Reading mutations in a minibinder against a putative acetyltransferase

The target is a putative acetyltransferase from Pseudomonadota.

Target sequence: MHIQFESPNQPEVLTLIAELDAYQDSLYPAEARYALDLSSLVQENVLFAVARDVQGVAVGCAALVLANEEGELKRMFVSEGHRAQGTAAQLMAALESEAVVRGCRLIQLETGPYQPAALAFYRRQGFEACAAFGDYPEHPLSVFMCKSLAPA

Starting binder sequence: RRRRRFSRRERRAFRQRMQEQRDAAYDELYRNDADLTADERREAFRFIDRRFEEYMEYYYDNRPDLFARALA

The two are predicted to dock like this:
Amino acid sequence: MHIQFESPNQPEVLTLIAELDAYQDSLYPAEARYALDLSSLVQENVLFAVARDVQGVAVGCAALVLANEEGELKRMFVSEGHRAQGTAAQLMAALESEAVVRGCRLIQLETGPYQPAALAFYRRQGFEACAAFGDYPEHPLSVFMCKSLAPA
Amino acid sequence: RRRRRFSRRERRAFRQRMQEQRDAAYDELYRNDADLTADERREAFRFIDRRFEEYMEYYYDNRPDLFARALA
Repeated sequence: MHIQFESPNQPEVLTLIAELDAYQDSLYPAEARYALDLSSLVQENVLFAVARDVQGVAVGCAALVLANEEGELKRMFVSEGHRAQGTAAQLMAALESEAVVRGCRLIQLETGPYQPAALAFYRRQGFEACAAFGDYPEHPLSVFMCKSLAPA
Repeated sequence: RRRRRFSRRERRAFRQRMQEQRDAAYDELYRNDADLTADERREAFRFIDRRFEEYMEYYYDNRPDLFARALA
């Protein structure tokens, strides 16, 4: 698996994002959805990572939206046929490494209770439950997690 | 600012619709959850169920804006 920072504005990546949206729609009502649109994902403060297999096919993605010394993880997705292969961990490692270079001290995320495999994954990556952040409201179908990053 | 009380029929229909999403999460746990231990799976069922019930109570506080959006 090969991880690169790329523009999300590619047909393959837009397909991955559409798969993520369909999956999230199957699990959560609309008011519990906090999708980040493409115009936001292409901005300079957003690190967008793409995982590609040995054939060069995009099989996963994730974004880190940087502001000050904090980052919000968004759009983490690995296609169904490539799960349980460490792809999410590789995406996370690439984002964290670059985040440290850019002075990020804290990564935050919002997810939900209906994705226990994702929650377990984030715990193994060192995330812990935390309070709602930014403009997120308290909501029963939101789970907030945070991870402190050590300076280099 | 308008509050709308839900009839018994409306509450039952809304709960059933929200149960379908909760049940999709349960189905995912049953299909093949190689990343979770048996204890983690049991905790996941309880966590999903608790958050579903909290979500139902969230609506039962007469939040018609959320009810309308959830049914759309």

All structures here, and all verdicts on whether a mutation helps, hurts or preserves binding, come from computation rather than measurement.

1. Problem: The starting binder is the first template, the best design so far against which the next is compared. What does A70F, in its third helix, do? Solution: Computed binding is essentially unchanged. Neither alanine nor the larger phenylalanine keeps in touch with the target. Elsewhere, binder Y59 loses its hydrogen bond to target E31 at no evident cost. The template stays.

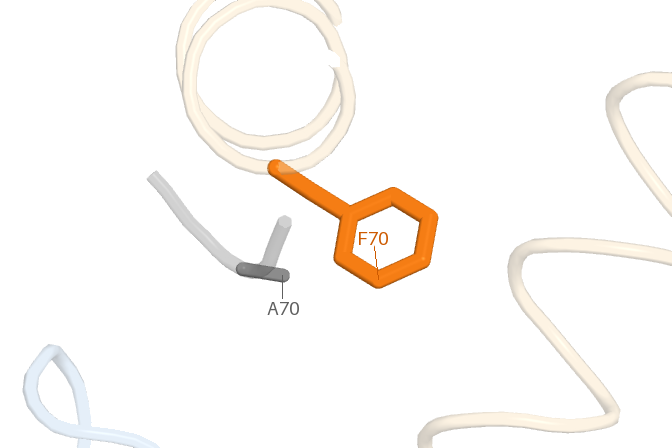
A70F, with the old binder overlaid on the new pose and no target residue near enough to draw; close-ups show old side chains in gray, new ones in orange and target residues in blue. Throughout, dashed lines are the polar contacts of just the one model drawn; the discussion ignores those that don't recur across predictions.

2. Problem: How does the template respond to R51Q/E54S, both in helix 2? Solution: The pair is predicted to leave binding about level. Binder R51 lies against target P113 and P140 and hydrogen-bonds to the backbone of P140 and S142. Glutamine keeps the P113 contact and the bond to P140, while serine at 54 still touches P140. Shorter, uncharged polar residues seem adequate here, but the design is not adopted.

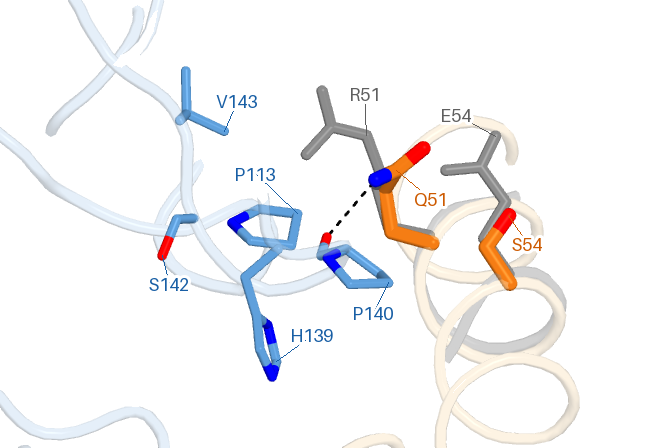
R51Q/E54S beside target P113, H139, P140, S142 and V143.

3. Problem: E28R reverses a charge in helix 1. What follows? Solution: The predicted stability of the complex hardly moves. Binder E28 rests against target Y23 and hydrogen-bonds to it. Arginine keeps the contact without the bond and brings its positive charge near target R83. Neither apparent drawback registers in the outcome, and the template retains E28.

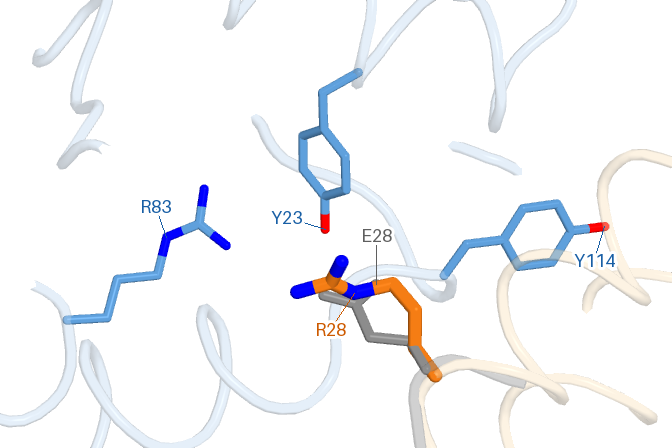
E28R with target Y23, R83 and Y114.

4. Problem: What is the effect of D35E/Y58F, in the loop after helix 1 and in helix 2, respectively? Solution: Computed binding holds steady. Binder position 35 trades a backbone hydrogen bond with target R124 for contact with A117. At 58, the ring loses its hydroxyl and its contact with target H139 but stays against P140. The combination is tolerated and is not carried forward.

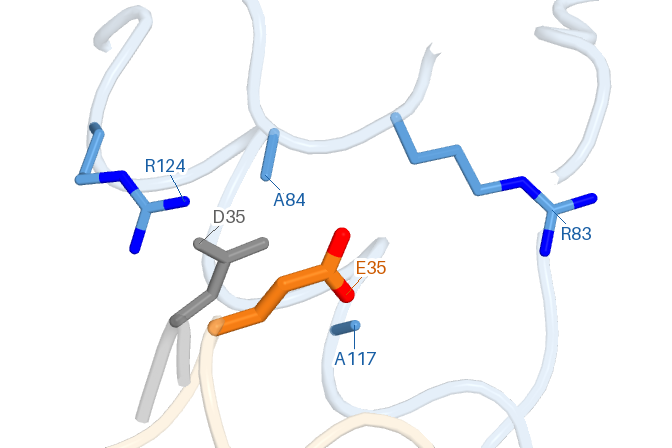
D35E with target R83, A84, A117 and R124.

5. Problem: Does D35Q, which removes a charge from that loop, alter binding? Solution: No appreciable change is predicted. Glutamine preserves the hydrogen bond from the binder's backbone to target R124 and also touches target A84. A bond made by the main chain needs no acidic side chain, which may explain the tolerance. The template is unchanged.

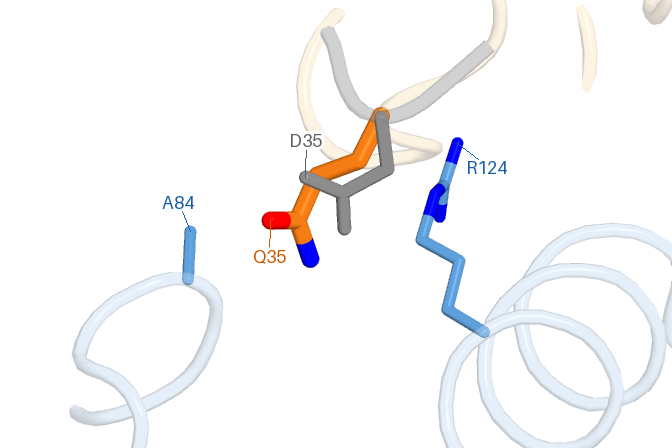
D35Q near target A84 and R124.

6. Problem: L36R/Y55R places arginines in the loop and in helix 2. How does the complex fare? Solution: The pair is predicted to destabilize it severely, and no reliable binding arrangement emerges. In the template, binder L36 covers target P116, while Y55 nestles among target P29, H139, P140 and L141 and hydrogen-bonds to E31. Charged side chains probably suit these largely nonpolar surfaces poorly, though either mutation could be responsible. Both are dropped.

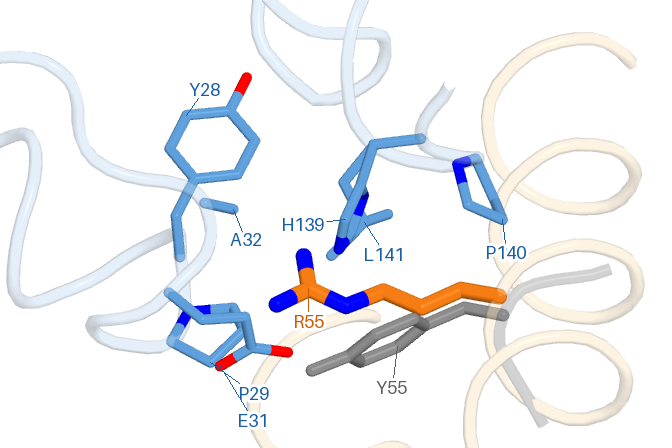
Y55R, overlaid on the template's pose, among target P29, E31, H139, P140 and L141.

7. Problem: What happens when A25G removes a methyl group from helix 1? Solution: Computed binding goes up. Binder A25 presses against target Y114, whereas glycine only grazes L27, Y114 and P116. Other contacts shift: binder E28 reaches target P116, D33 meets target R83, and R31 approaches that same arginine, while binder A44 and I48 leave P116. Glycine usually costs helix stability, but here the extra room may let the binder settle more favorably. This design becomes the template.

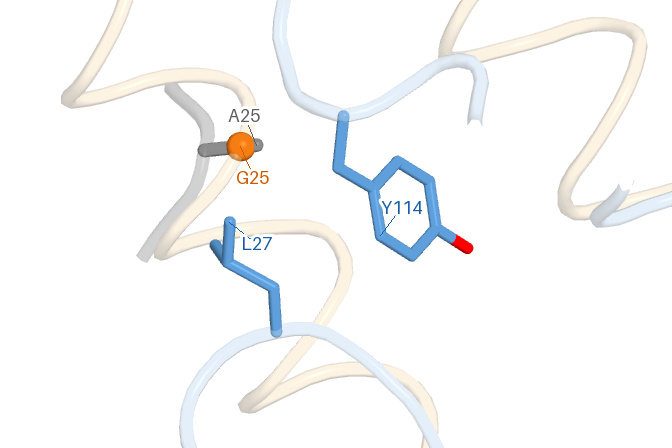
A25G next to target L27 and Y114.

8. Problem: On the A25G template, what does R69K in helix 3 do? Solution: It is predicted to preserve binding at about the same level. Neither arginine nor lysine makes a lasting contact with the target, and the positive charge is conserved, so little changes at the interface. The template keeps R69.

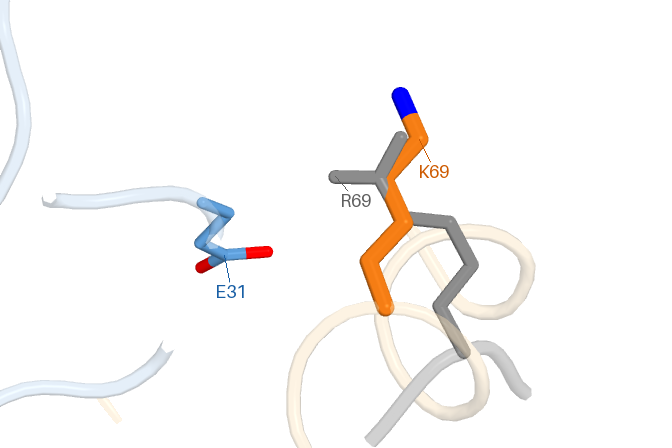
R69K with target E31.

9. Problem: What if that mutation is paired with another in helix 2, giving D39E/R69K? Solution: Computed binding again stays about where it was. Both swaps conserve charge, and neither binder position engages the target consistently before or after. Neither is adopted.

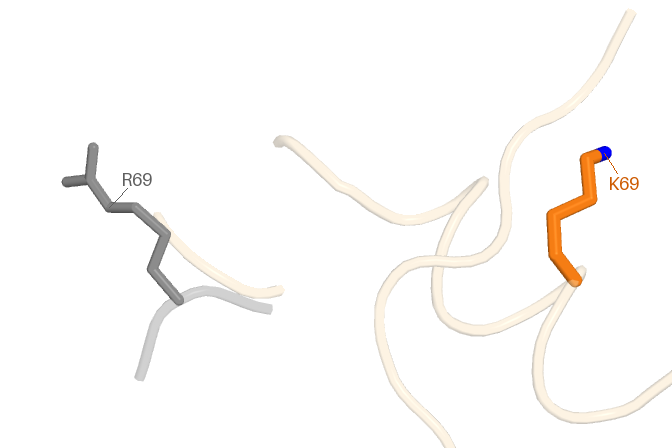
R69K, with the old binder overlaid on the new pose and no target residue within drawing range.

10. Problem: How does the charge reversal R69E in helix 3 compare with the template? Solution: The complex is predicted to be about as stable. Glutamate, like arginine, forms no persistent contact with the target. Since both signs of charge are accepted, this binder position probably contributes little to recognition. The template stands.

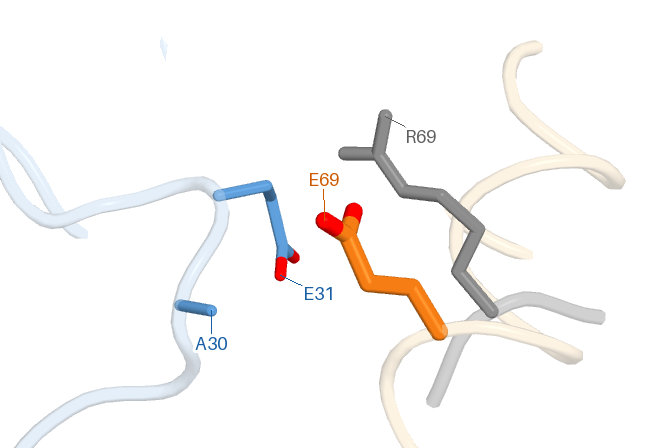
R69E with target A30 and E31.

11. Problem: D33F/E40F replaces acidic residues in the loop and helix 2 with aromatic ones. What is the result? Solution: Computed binding falls steeply, and the binder can no longer be placed with confidence. In the template, binder D33 lies against target R83, and E40 just brushes target A120 and R124. Bulky, uncharged rings may be poor partners for this arginine-bearing edge, or may disturb the binder's own shape. The mutations cannot be judged separately, and the design is discarded.

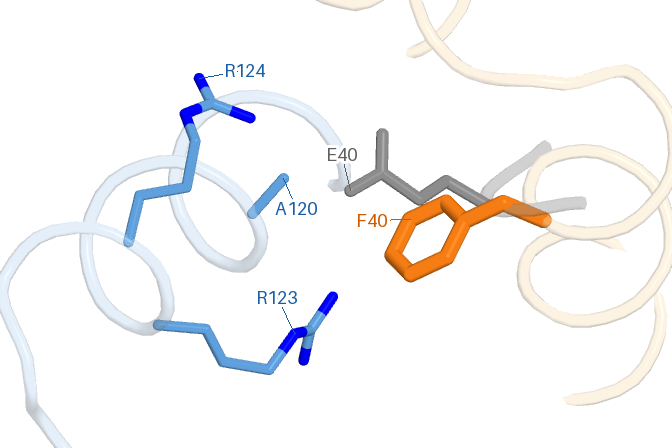
E40F, overlaid on the template's pose, near target A120, R123 and R124.

12. Problem: What does a nonpolar residue in helix 1, E28L, do to binding? Solution: It is predicted to impair binding. Leucine stays against target Y23 and adds L27, but gives up the hydrogen bond to Y23 and the contact with P116. Binder D33 also leaves target R83, although binder R31 gains a salt bridge to target E80. E28R lacked the Y23 bond too and was neutral on the earlier template, so a long, polar side chain may matter more than that bond. E28 is retained.

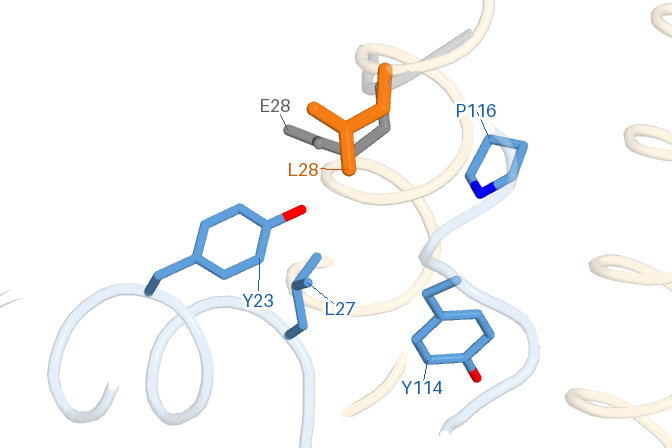
E28L among target Y23, L27, Y114 and P116.

13. Problem: How does I48M/F52A, in the middle of helix 2, affect the complex? Solution: A large destabilization is predicted. Methionine at 48 keeps the contact with target Y114 and adds P116, which binder A44 also regains, while position 52 only skims Y114 before and after. In helix 1, however, binder M18 loses target P29, and Q21 loses its hydrogen bonds to the backbone of target D25 and Y28. Removing the F52 ring may undermine the support between the binder's helices, but neither mutation is isolated. The template stays.

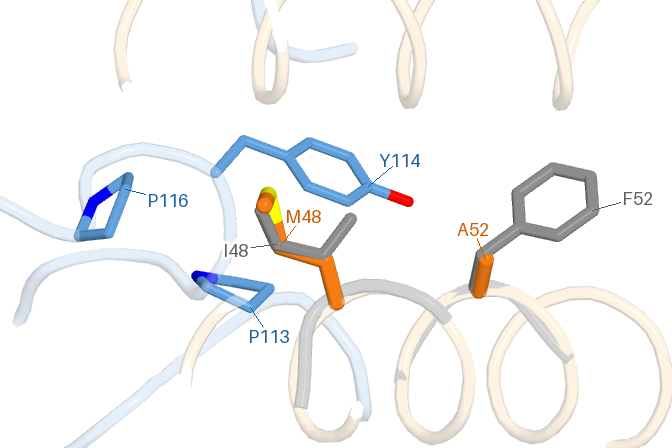
I48M/F52A beside target P113, Y114 and P116.

14. Problem: What comes of Q21I in helix 1? Solution: Computed binding goes down. Binder Q21 lies along target L27, Y28 and P29 and hydrogen-bonds to the backbone of D25 and Y28. Isoleucine keeps the nonpolar contacts and reaches target Y114, and binder E28 picks up L27, but the Q21 bonds vanish. This compact, branched side chain apparently offers too little in exchange, so it is not kept.

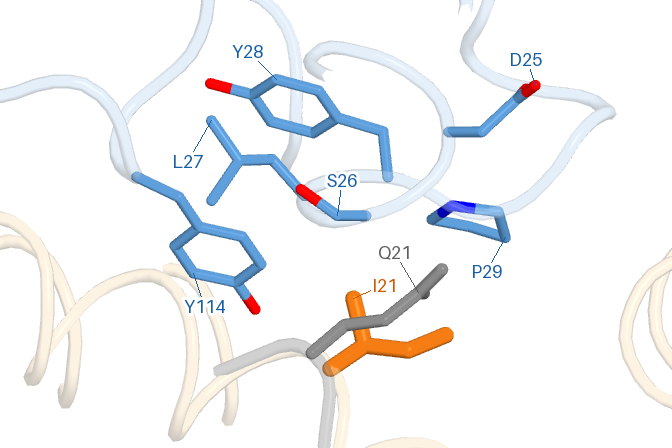
Q21I along target D25, L27, Y28, P29 and Y114.

15. Problem: Does R31K, in the loop after helix 1, make a difference? Solution: Predicted binding is much the same. Binder R31 sits near the positive charge of target R83, whereas lysine has no regular contact with the target. Separating these charges brings no evident benefit, suggesting that any repulsion is mild. The template retains R31.

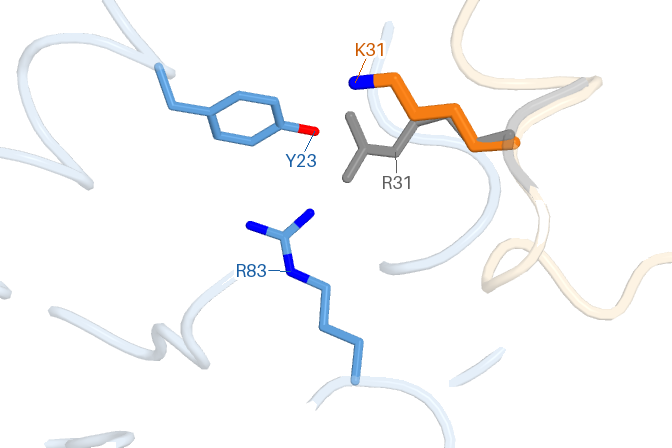
R31K with target Y23 and R83.

16. Problem: What is the outcome of Q21Y/Y59M, in helices 1 and 2? Solution: The pair is predicted to improve binding. Tyrosine at 21 gives up glutamine's hydrogen bonds but spreads across target S26, L27, Y28, P29 and Y114. Methionine at 59 has only a glancing contact with target E31, where Y59 rested. Isoleucine at 21 also reached Y114 and still lowered computed binding, so a broad, flat ring may repay the lost bonds better. Y59M could contribute too, as neither mutation appears alone. Both join A25G in the new template.

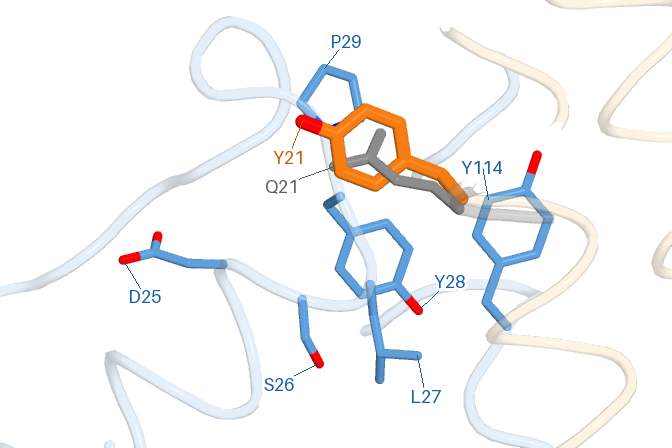
Q21Y along target S26, L27, Y28, P29 and Y114.

17. Problem: On this template, what does L29A in helix 1 do? Solution: It is predicted to impair binding drastically, leaving no dependable model of the complex. Binder L29 lies against the ring of target P116, a good nonpolar partner for leucine. Alanine is probably too short to cover it, and may also weaken the binder's own packing. L29 stays.

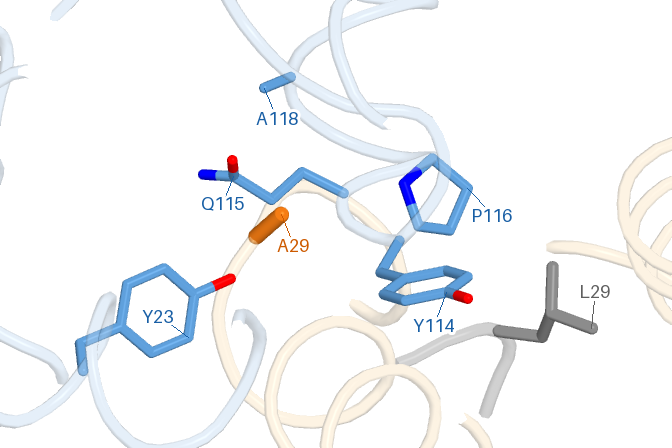
L29A, overlaid on the template's pose, near target Y23, Y114, Q115 and P116.

18. Problem: What happens with L29A/F47L, which combines that mutation with one in helix 2? Solution: Computed binding again drops far below the template's, with no trustworthy placement of the binder. In the template, binder F47 fills a nonpolar patch formed by target P113, L119 and V143. L29A alone already causes a large loss, so this design shows only that F47L does not rescue it. The template is kept.

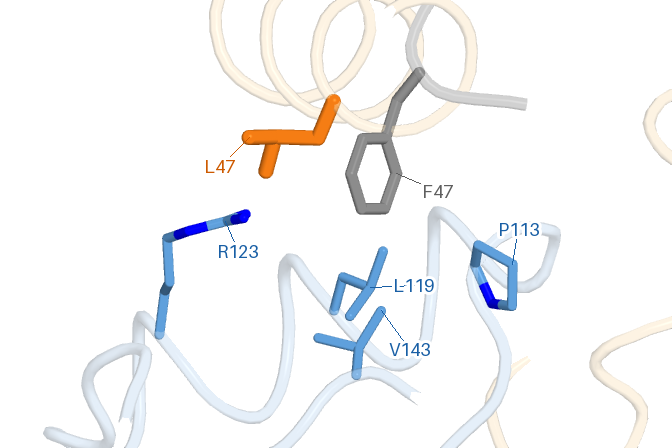
F47L with target P113, L119, R123 and V143.

The best design overall carries Q21Y/A25G/Y59M. It is predicted to bind far better than the starting binder, and its interface is modelled with confidence.

Final binder sequence: RRRRRFSRRERRAFRQRMQEYRDAGYDELYRNDADLTADERREAFRFIDRRFEEYMEYMYDNRPDLFARALA

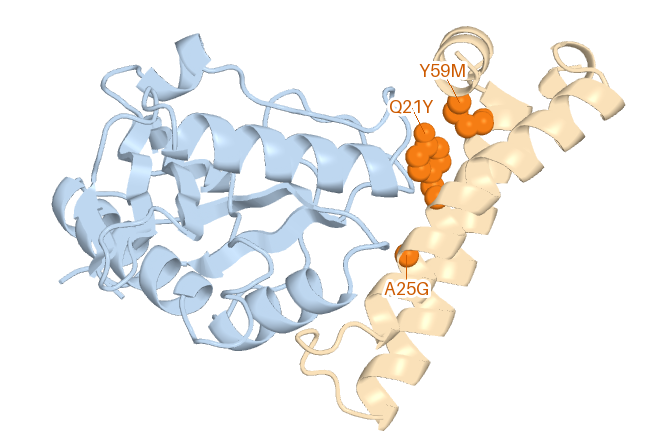
The whole final complex, with the target in pale blue, the binder in pale orange and side chains that differ from the start as orange spheres.

The predictions favor a binder that covers the target's prolines and neighboring rings with well-fitted nonpolar side chains. The clearest case is leucine at binder 29, against target P116. Helix 1 also does well with glycine at 25, near target Y114, and with tyrosine at 21 across target S26 to P29, at least alongside M59. Position 28 seems to need a long, polar side chain beside target Y23.

Binder L36 on target P116, F47 on P113, L119 and V143, I48 on Y114, and Y55 between P29 and the H139 to L141 loop form much of the remaining modelled interface. These and binder F52 are best retained, although each was changed only as part of a pair. Binder positions 31, 35, 51, 54, 58 and 69 accept the alternatives tried, and 39 and 70, away from the target, offer no predicted gain.

The predictions argue against shortening binder L29 to alanine, and against leucine at 28 or isoleucine at 21. They also disfavor paired arginines at 36 and 55, paired phenylalanines at 33 and 40 near target R83 and R124, and the combination I48M/F52A.